Changes to a minibinder against a Dolopus genitalis venom polypeptide

Target, a venom polypeptide from Dolopus genitalis (possibly one domain of it): MARFHITLACILLATACAAAPEHDQIGLSVEVIDDITEYLAKYPESEITPLRVVVSPIPPFRTRYVLGTRVKGDRVLAIRNDNVFYPTRRDIRLDLHYPQYGTGGIVTLIDIAVEQSSDLGRAYIVAGGIGQRQIKFVVEARDVYHLSTNTTIYGY

Starting binder, 76 residues: NIDKESFREFLREFRDMFAVIEFAYNFLKESGASDDVFVNLFDEDGNSYSMTFKQFKVVYKVMKELVKELEELEKQ

Predicted structure:
């Protein structure tokens, strides 16, 4: 048991010579939800501000979460692609925020394309949003062993 | 000088971990992921290993060769 963790650490250390990404404008924090019943009681549907679902999940389970609309003259402010993998099915919360540093543009549209190993998920805003220079949002996926997100933030 | 039962158990655990890594690699390769997309791998204890796809490709290559070597040792 201890030899396996040491071997993995050695492999990761031997390969960790590549430079870290320098300037991602969207920050990420990943959390495994330990008690889903307690979690959902803390964040009930009635108390969250959900993103609009544009495409219903169908196999392969792909969902698009959207808030806002394109505005004439806006542009892509930030893009981030995240891929999370687990050895077993888990309940996952992603916390994302824009901008990670400095002053952001005024957000006009957030578009989150998600592929995951279940049809159970939601996304919602926790701070900022359309018309503001920041946005903090959550993507949840339940009963998954992988979760892939492609987030595009538009603004000016 | 590890006993055969302990080595067999180690190899089984190593194969299970590599299955996750191989699935992740094939998923990202088939989706056309760029070198700068983020990959987060989690173990059974919830520990997180975050890297770029560029770094992950190196991990995959090393792990794949190690699995081959360990499987050859098992046959001895």

The site has two largely nonpolar parts. One is the target's N-terminal helix, where Phe4, Leu8, Ile11, Leu12 and Thr15 meet the binder's two helices and second strand. The other is a target strand, Arg80 to Phe85, which pairs with the binder's first strand through backbone hydrogen bonds. The binder's first helix covers target Phe85 and reaches Pro87, Glu115, Tyr145, His146 and Ser148.

All structures here are computed, and each outcome is a prediction model's rating of the interface, not a measurement. Every mutant alters the binder and is compared with the reference, the best design up to that point.

1. Phenylalanine in place of Tyr49 and arginine in place of Gln55 leave predicted binding about level. Tyr49, on the second strand, lies against target Leu8 and Leu12, whereas Phe49 finds no lasting partner. In the second helix, position 55 trades a hydrogen bond to the backbone of target Ala18 for contact with Ala19. Gains along the paired strands may offset these losses. The starting design remains the reference.

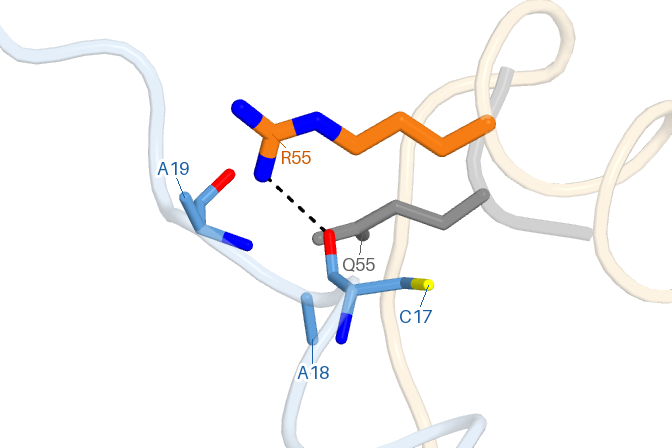
Arginine in place of Gln55 beside target Cys17, Ala18 and Ala19, with the old side chain gray, the new one orange and target residues blue. Each close-up shows one of several predicted models, with close polar atoms joined by dashes; the text follows the consensus of the predictions, so the two can differ.

2. With aspartate in place of Phe38 and leucine in place of Val62, the score is essentially unchanged, and neither is kept. Phe38, on the first strand, rests on target Asp24 and Arg80. Asp38 forms a salt bridge with Arg80 but sits near target Asp24 and Asp82, so attraction and repulsion may cancel. Position 62, in the second helix, moves from target Ile11 to Leu12, a similar nonpolar partner.

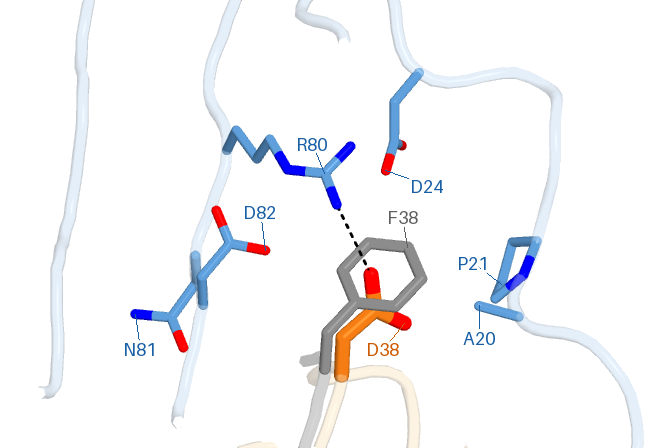
Aspartate in place of Phe38, with target Asp24, Arg80, Asn81 and Asp82.

3. Valine in place of Leu28, with glycine in place of Asn40, gives a far poorer predicted binder that cannot be placed reliably on the target. In the reference, Leu28 reaches from the first helix to target Asn83 and Phe85, while Asn40 pairs with their backbone and touches Val84. Valine may fall short, and flexible glycine may loosen the strand.

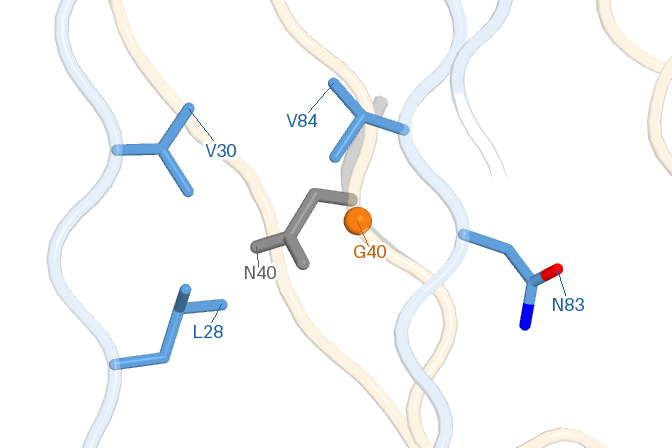
Glycine in place of Asn40, laid onto the reference pose near target Val30, Asn83 and Val84.

4. Methionine in place of Phe27, serine in place of Glu44 and arginine in place of Tyr49 are together expected to hurt. The mutant's position is uncertain, so only the old contacts offer clues. Phe27, in the first helix, spans target Phe85, Glu115, His146 and Ser148, and the loop residue Glu44 leans on target Pro87. Losing the Phe27 ring, or bringing a charge toward target Leu8 and Leu12, could be responsible.

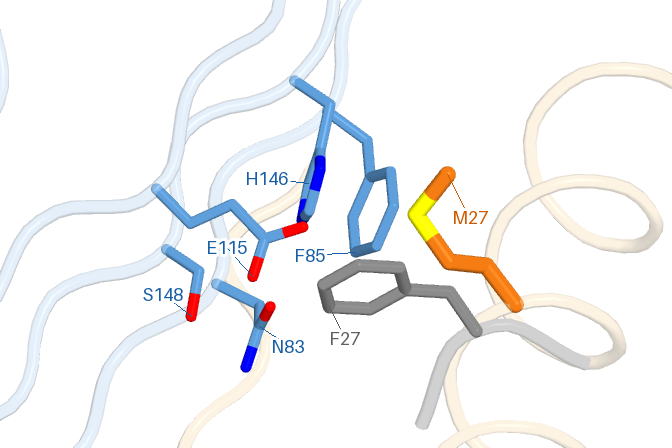
Methionine in place of Phe27, with target Phe85, Glu115, His146 and Ser148.

5. Glutamate in place of Asp45 and glutamine in place of Ser48 yield a better predicted binder, which becomes the reference. Asp45, in the loop between the strands, only grazes target His5, while the longer Glu45 settles against it. Gln48 brushes target Val30, where serine had no regular partner, and binder Met63 gains target Leu8. Extra reach may help at either position.

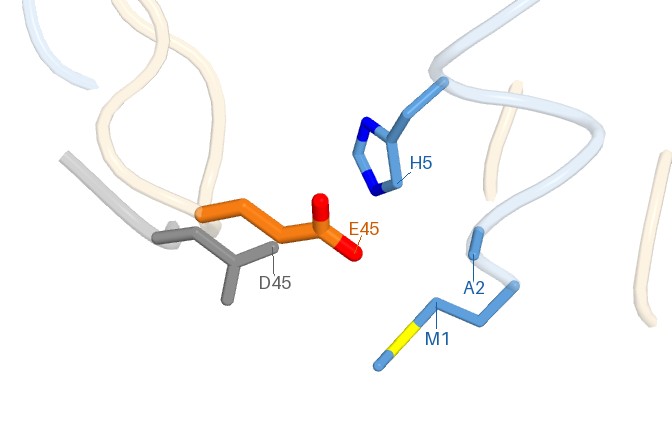
Glutamate in place of Asp45, near target Met1, Ala2 and His5.

6. The mutant with histidine in place of Phe42, alanine in place of Asp43 and valine in place of Leu66 is far inferior by the score and has no dependable docked position. Phe42, on the first strand, normally sits among target Val30, Val84 and Tyr86, a nonpolar patch that probably suits histidine poorly. Alanine also removes the carboxylate beside target His5. Leu66, in the second helix, has little contact to lose, only skimming target Ile11.

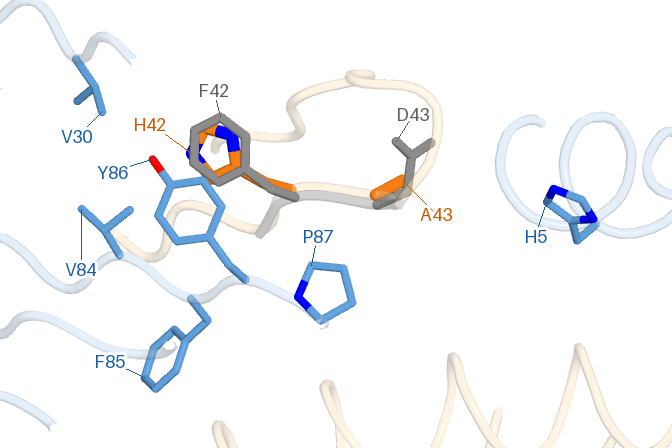
Histidine in place of Phe42 and alanine in place of Asp43, with target His5, Val30, Val84 and Tyr86.

7. Tyrosine in place of Ala24, threonine in place of Glu45 and isoleucine in place of Ser50 make little difference to predicted binding and are not retained. Tyr24 meets target Phe85 as alanine did, but its helix neighbor Phe23 loses target Phe85 and Tyr145, so the ring may just displace existing packing. Thr45 gives up target His5, and position 50 stays at the fringe.

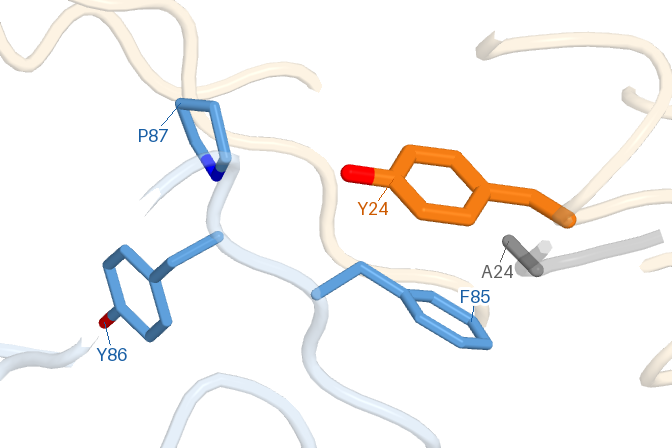
Tyrosine in place of Ala24, beside target Phe85, Tyr86 and Pro87.

8. Serine in place of Asp43, with isoleucine in place of Glu45, is expected to hurt greatly, and no convincing complex emerges. Both original acids lie against target His5. Since mutant 7 tolerates losing Glu45, suspicion falls on the loss of Asp43, although isoleucine could also disturb the loop.

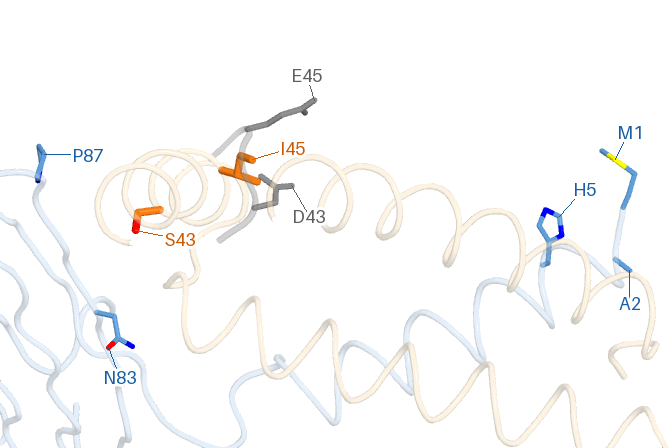
Serine in place of Asp43 and isoleucine in place of Glu45, near target Met1, Ala2 and His5.

9. Leucine in place of Val37 and isoleucine in place of Phe42 make a much poorer predicted binder, again without a trustworthy placement. In the reference, Val37 touches target Asn81 just before the strand pairing begins. Isoleucine keeps position 42 nonpolar, so if that change is the cause, the patch at target Val30, Val84 and Tyr86 needs a ring's size and shape as well.

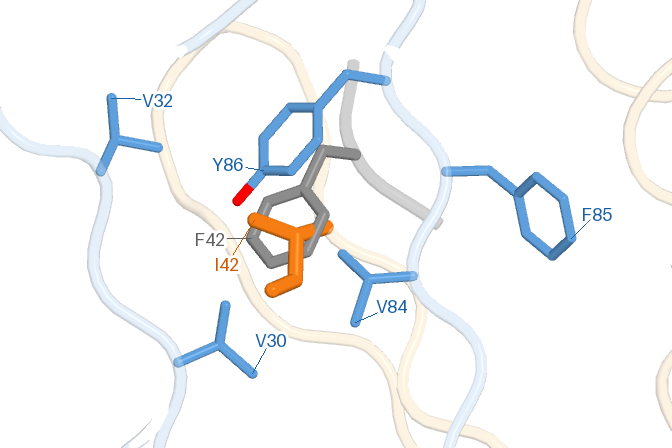
Isoleucine in place of Phe42, laid onto the reference pose among target Val30, Val32, Val84 and Tyr86.

10. With valine in place of Phe10 and asparagine in place of Asp43, the design is inferior by the score. Position 10, in the first helix, exchanges ring packing on target Phe4 for contact with His5, while Asn43 leaves His5 and barely reaches target Pro87. The binder shifts and sheds contacts with target Leu8 and Thr15, suggesting a looser hold on that helix.

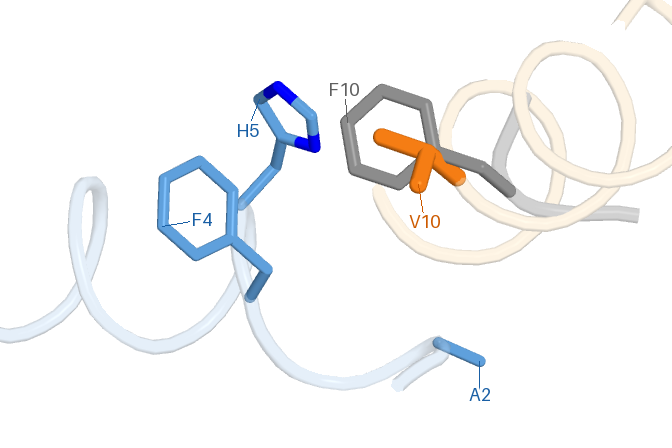
Valine in place of Phe10, with target Ala2, Phe4 and His5.

11. Glutamate in place of Ser6, threonine in place of Asn40 and leucine in place of Glu44 are expected to help, and all three pass into the reference. The contacts do not explain the gain: position 6 stays clear of the target, the other two keep their partners, and some packing on the target helix is lost. Plausibly, β-branched threonine steadies the paired strand, or leucine suits the nonpolar ring of target Pro87 better than a charged residue does.

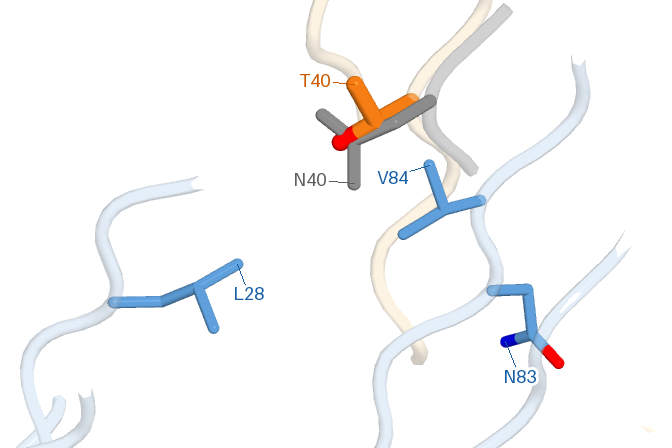
Threonine in place of Asn40, beside target Asn83 and Val84.

12. Tryptophan in place of Leu44, with serine in place of Glu45, produces a poorer predicted binder. Trp44 still rests on target Pro87, and Ser45 grazes target His5, where Glu45 by now has no stable contact. The binder moves, gaining on the target helix while its Val20 leaves target Phe85 and Tyr86 and its Phe38 loses a hydrogen bond to target Asn83. The bulky indole may force this trade.

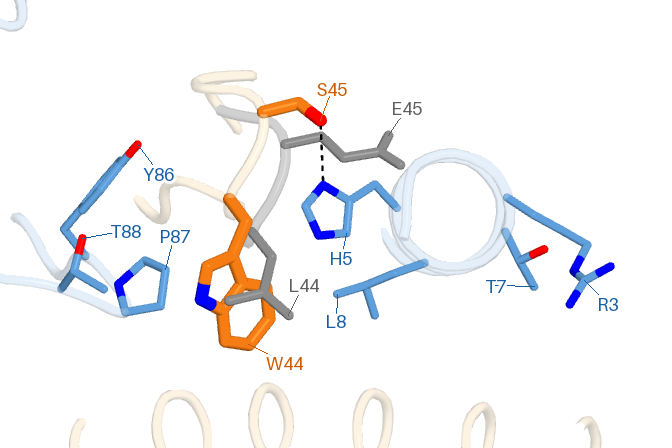
Tryptophan in place of Leu44 and serine in place of Glu45, with target Arg3, His5, Tyr86 and Pro87.

13. Serine in place of Thr40 and tyrosine in place of Gln55 prove far inferior by the score. Ser40 keeps the backbone pairing and the contact with target Val84, and Tyr55 lies more fully on target Ala18 than glutamine did, so these contacts do not account for the drop. The binder does shift, perhaps because serine supports the strand less well or the new ring needs room.

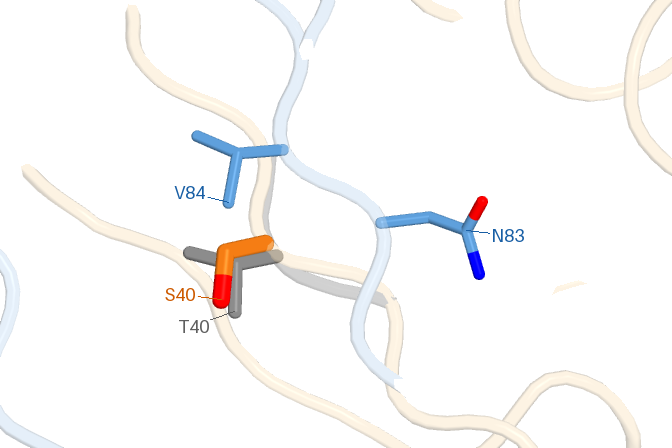
Serine in place of Thr40, beside target Asn83 and Val84.

14. Glutamine in place of Met17 and glutamate in place of Asp43 are expected to hurt badly. Neither residue at position 17, in the first helix, holds a steady target contact here, and Glu43 adds only a light touch on target His5 to that on Pro87. Binder Phe38 loses a hydrogen bond to target Asn83, which hardly explains so large a fall. Position 43 may need aspartate's length as well as its charge, or glutamine may weaken the binder's own packing.

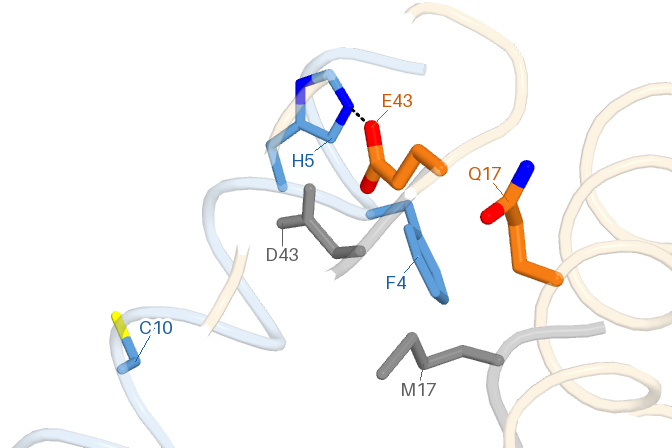
Glutamine in place of Met17 and glutamate in place of Asp43, near target Phe4 and His5.

15. Valine in place of Glu45, with isoleucine in place of both Gln48 and Tyr49, gives a far poorer predicted binder whose placement is unresolved. The original residues scarcely engage the target in this reference, apart from Gln48 brushing target Val30. Three β-branched, nonpolar side chains so close together may instead alter the binder's own hairpin.

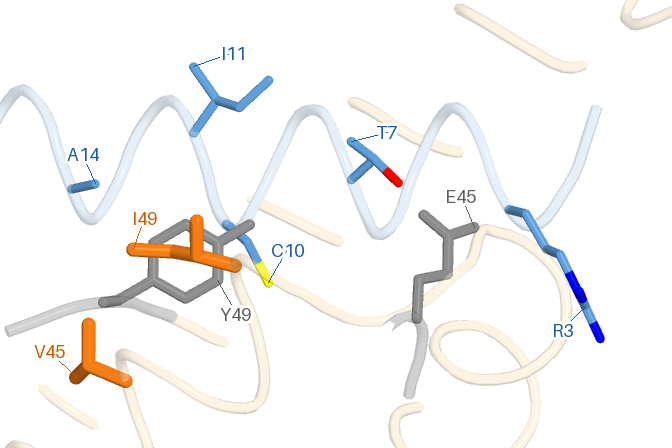
Isoleucine in place of Tyr49 and valine in place of Glu45, laid onto the reference pose near target Arg3, Thr7 and Ile11.

16. With glutamine in place of Phe27, tryptophan in place of Leu44 and phenylalanine in place of Gln55, the mutant is markedly inferior by the score. Gln27 keeps target Phe85 but loses Glu115, His146 and Ser148, consistent with that surface needing a broad ring. Trp44 only skims target Pro87, and Phe55 barely meets target Ala16. The binder shifts, and its Val20 and Phe23 also lose contacts.

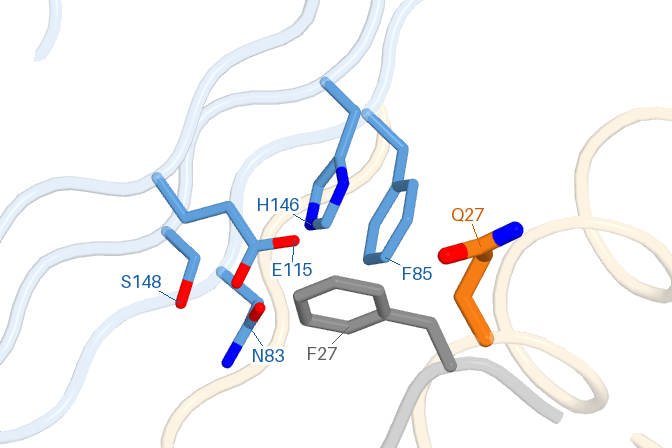
Glutamine in place of Phe27, with target Phe85, Glu115, His146 and Ser148.

17. Isoleucine in place of both Asp16 and Leu28 is superior by the score, and this mutant becomes the reference. Both positions lie in the first helix. Ile16 lightly touches target Pro87, which aspartate did not engage, and Ile28 keeps leucine's partners, target Asn83 and Phe85. The contacts change little, so the benefit may come from removing a charge near a nonpolar surface or from a subtly closer fit.

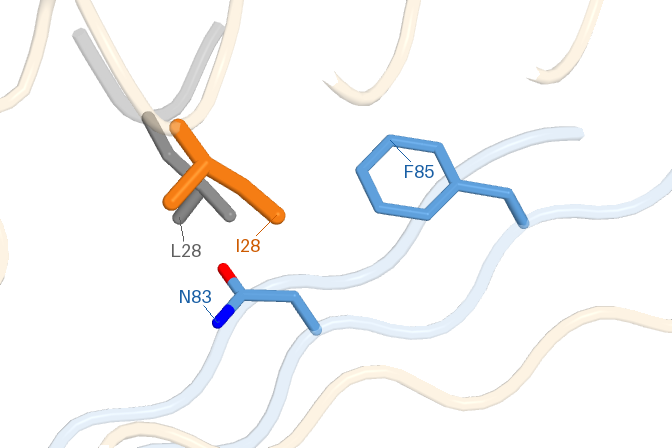
Isoleucine in place of Leu28, against target Asn83 and Phe85.

18. Leucine in place of both Phe14 and Phe42, with arginine in place of Phe38, is expected to hurt severely. Leu14, in the first helix, loses target Phe4 and Thr7. Leu42 keeps its backbone pairing and target Tyr86 but loses Val30, Val32 and Val84. Arg38 forms a salt bridge with target Asp24 while approaching the like charge of Arg80. The lost aromatic packing seems the likelier cause.

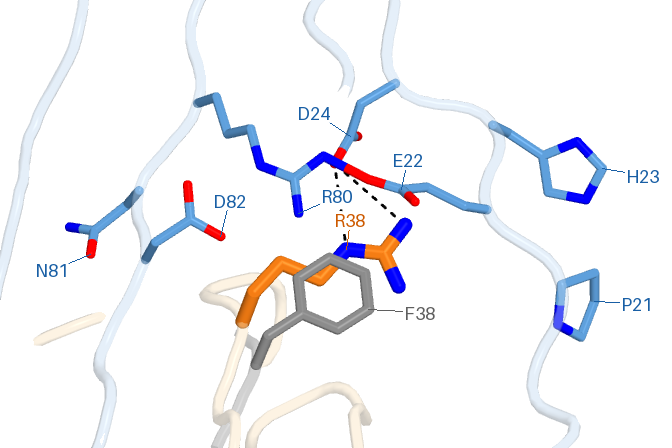
Arginine in place of Phe38, with target Glu22, Asp24, Arg80 and Asp82.

19. Leucine in place of both Ile28 and Tyr49, with isoleucine in place of Leu41, makes a poorer predicted binder. Positions 28 and 41 keep their partners, including target Phe85. Tyr49 covers target His5, Leu8 and Leu12 in this reference, and Leu49 holds none of them. That loss may matter, although mutant 1 tolerates a similar one with a ring still present, and the two subtler changes could contribute.

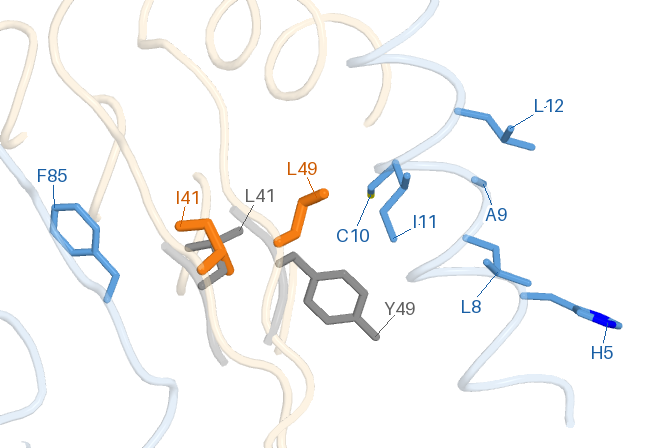
Leucine in place of Tyr49 and isoleucine in place of Leu41, with target His5, Leu8, Leu12 and Phe85.

The best design overall is mutant 17, a far better predicted binder than the start, with a confidently modelled interface. It carries Glu6, Ile16, Ile28, Thr40, Leu44, Glu45 and Gln48, none of which was tested alone.

Final binder: NIDKEEFREFLREFRIMFAVIEFAYNFIKESGASDDVFVTLFDLEGNQYSMTFKQFKVVYKVMKELVKELEELEKQ

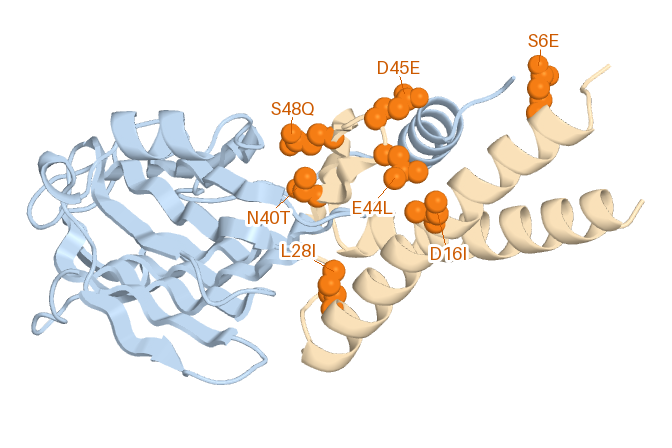
The final complex, with the target pale blue, the binder pale orange and side chains that differ from the start as orange spheres.

The predictions favor a binder whose residues 38 to 42 pair with the backbone of target Asn81, Asn83 and Phe85, with threonine at position 40. Around target Phe85 they favor nonpolar packing from binder Phe23, Ala24, Ile28, Val39 and Leu41. Phenylalanine is preferred at position 27, reaching target His146 and Ser148, and at position 42, over target Val30, Val32, Val84 and Tyr86. Binder Ile16, Val20 and Leu44 give target Pro87 nonpolar neighbors. The target helix is best met by the rings of binder Phe14 and Tyr49 and nonpolar residues of the second helix, with binder Glu45 forming a salt bridge to target Arg3. Aspartate is favored at position 43, since every mutant replacing it fares worse.

The predictions argue against giving up the ring at positions 10, 14, 27, 42 or 49, against glycine or serine at 40, and against large rings at 44 or 55. A charge at position 38, facing mixed target charges, shows no benefit. Because every mutant combines changes, each preference remains an inference.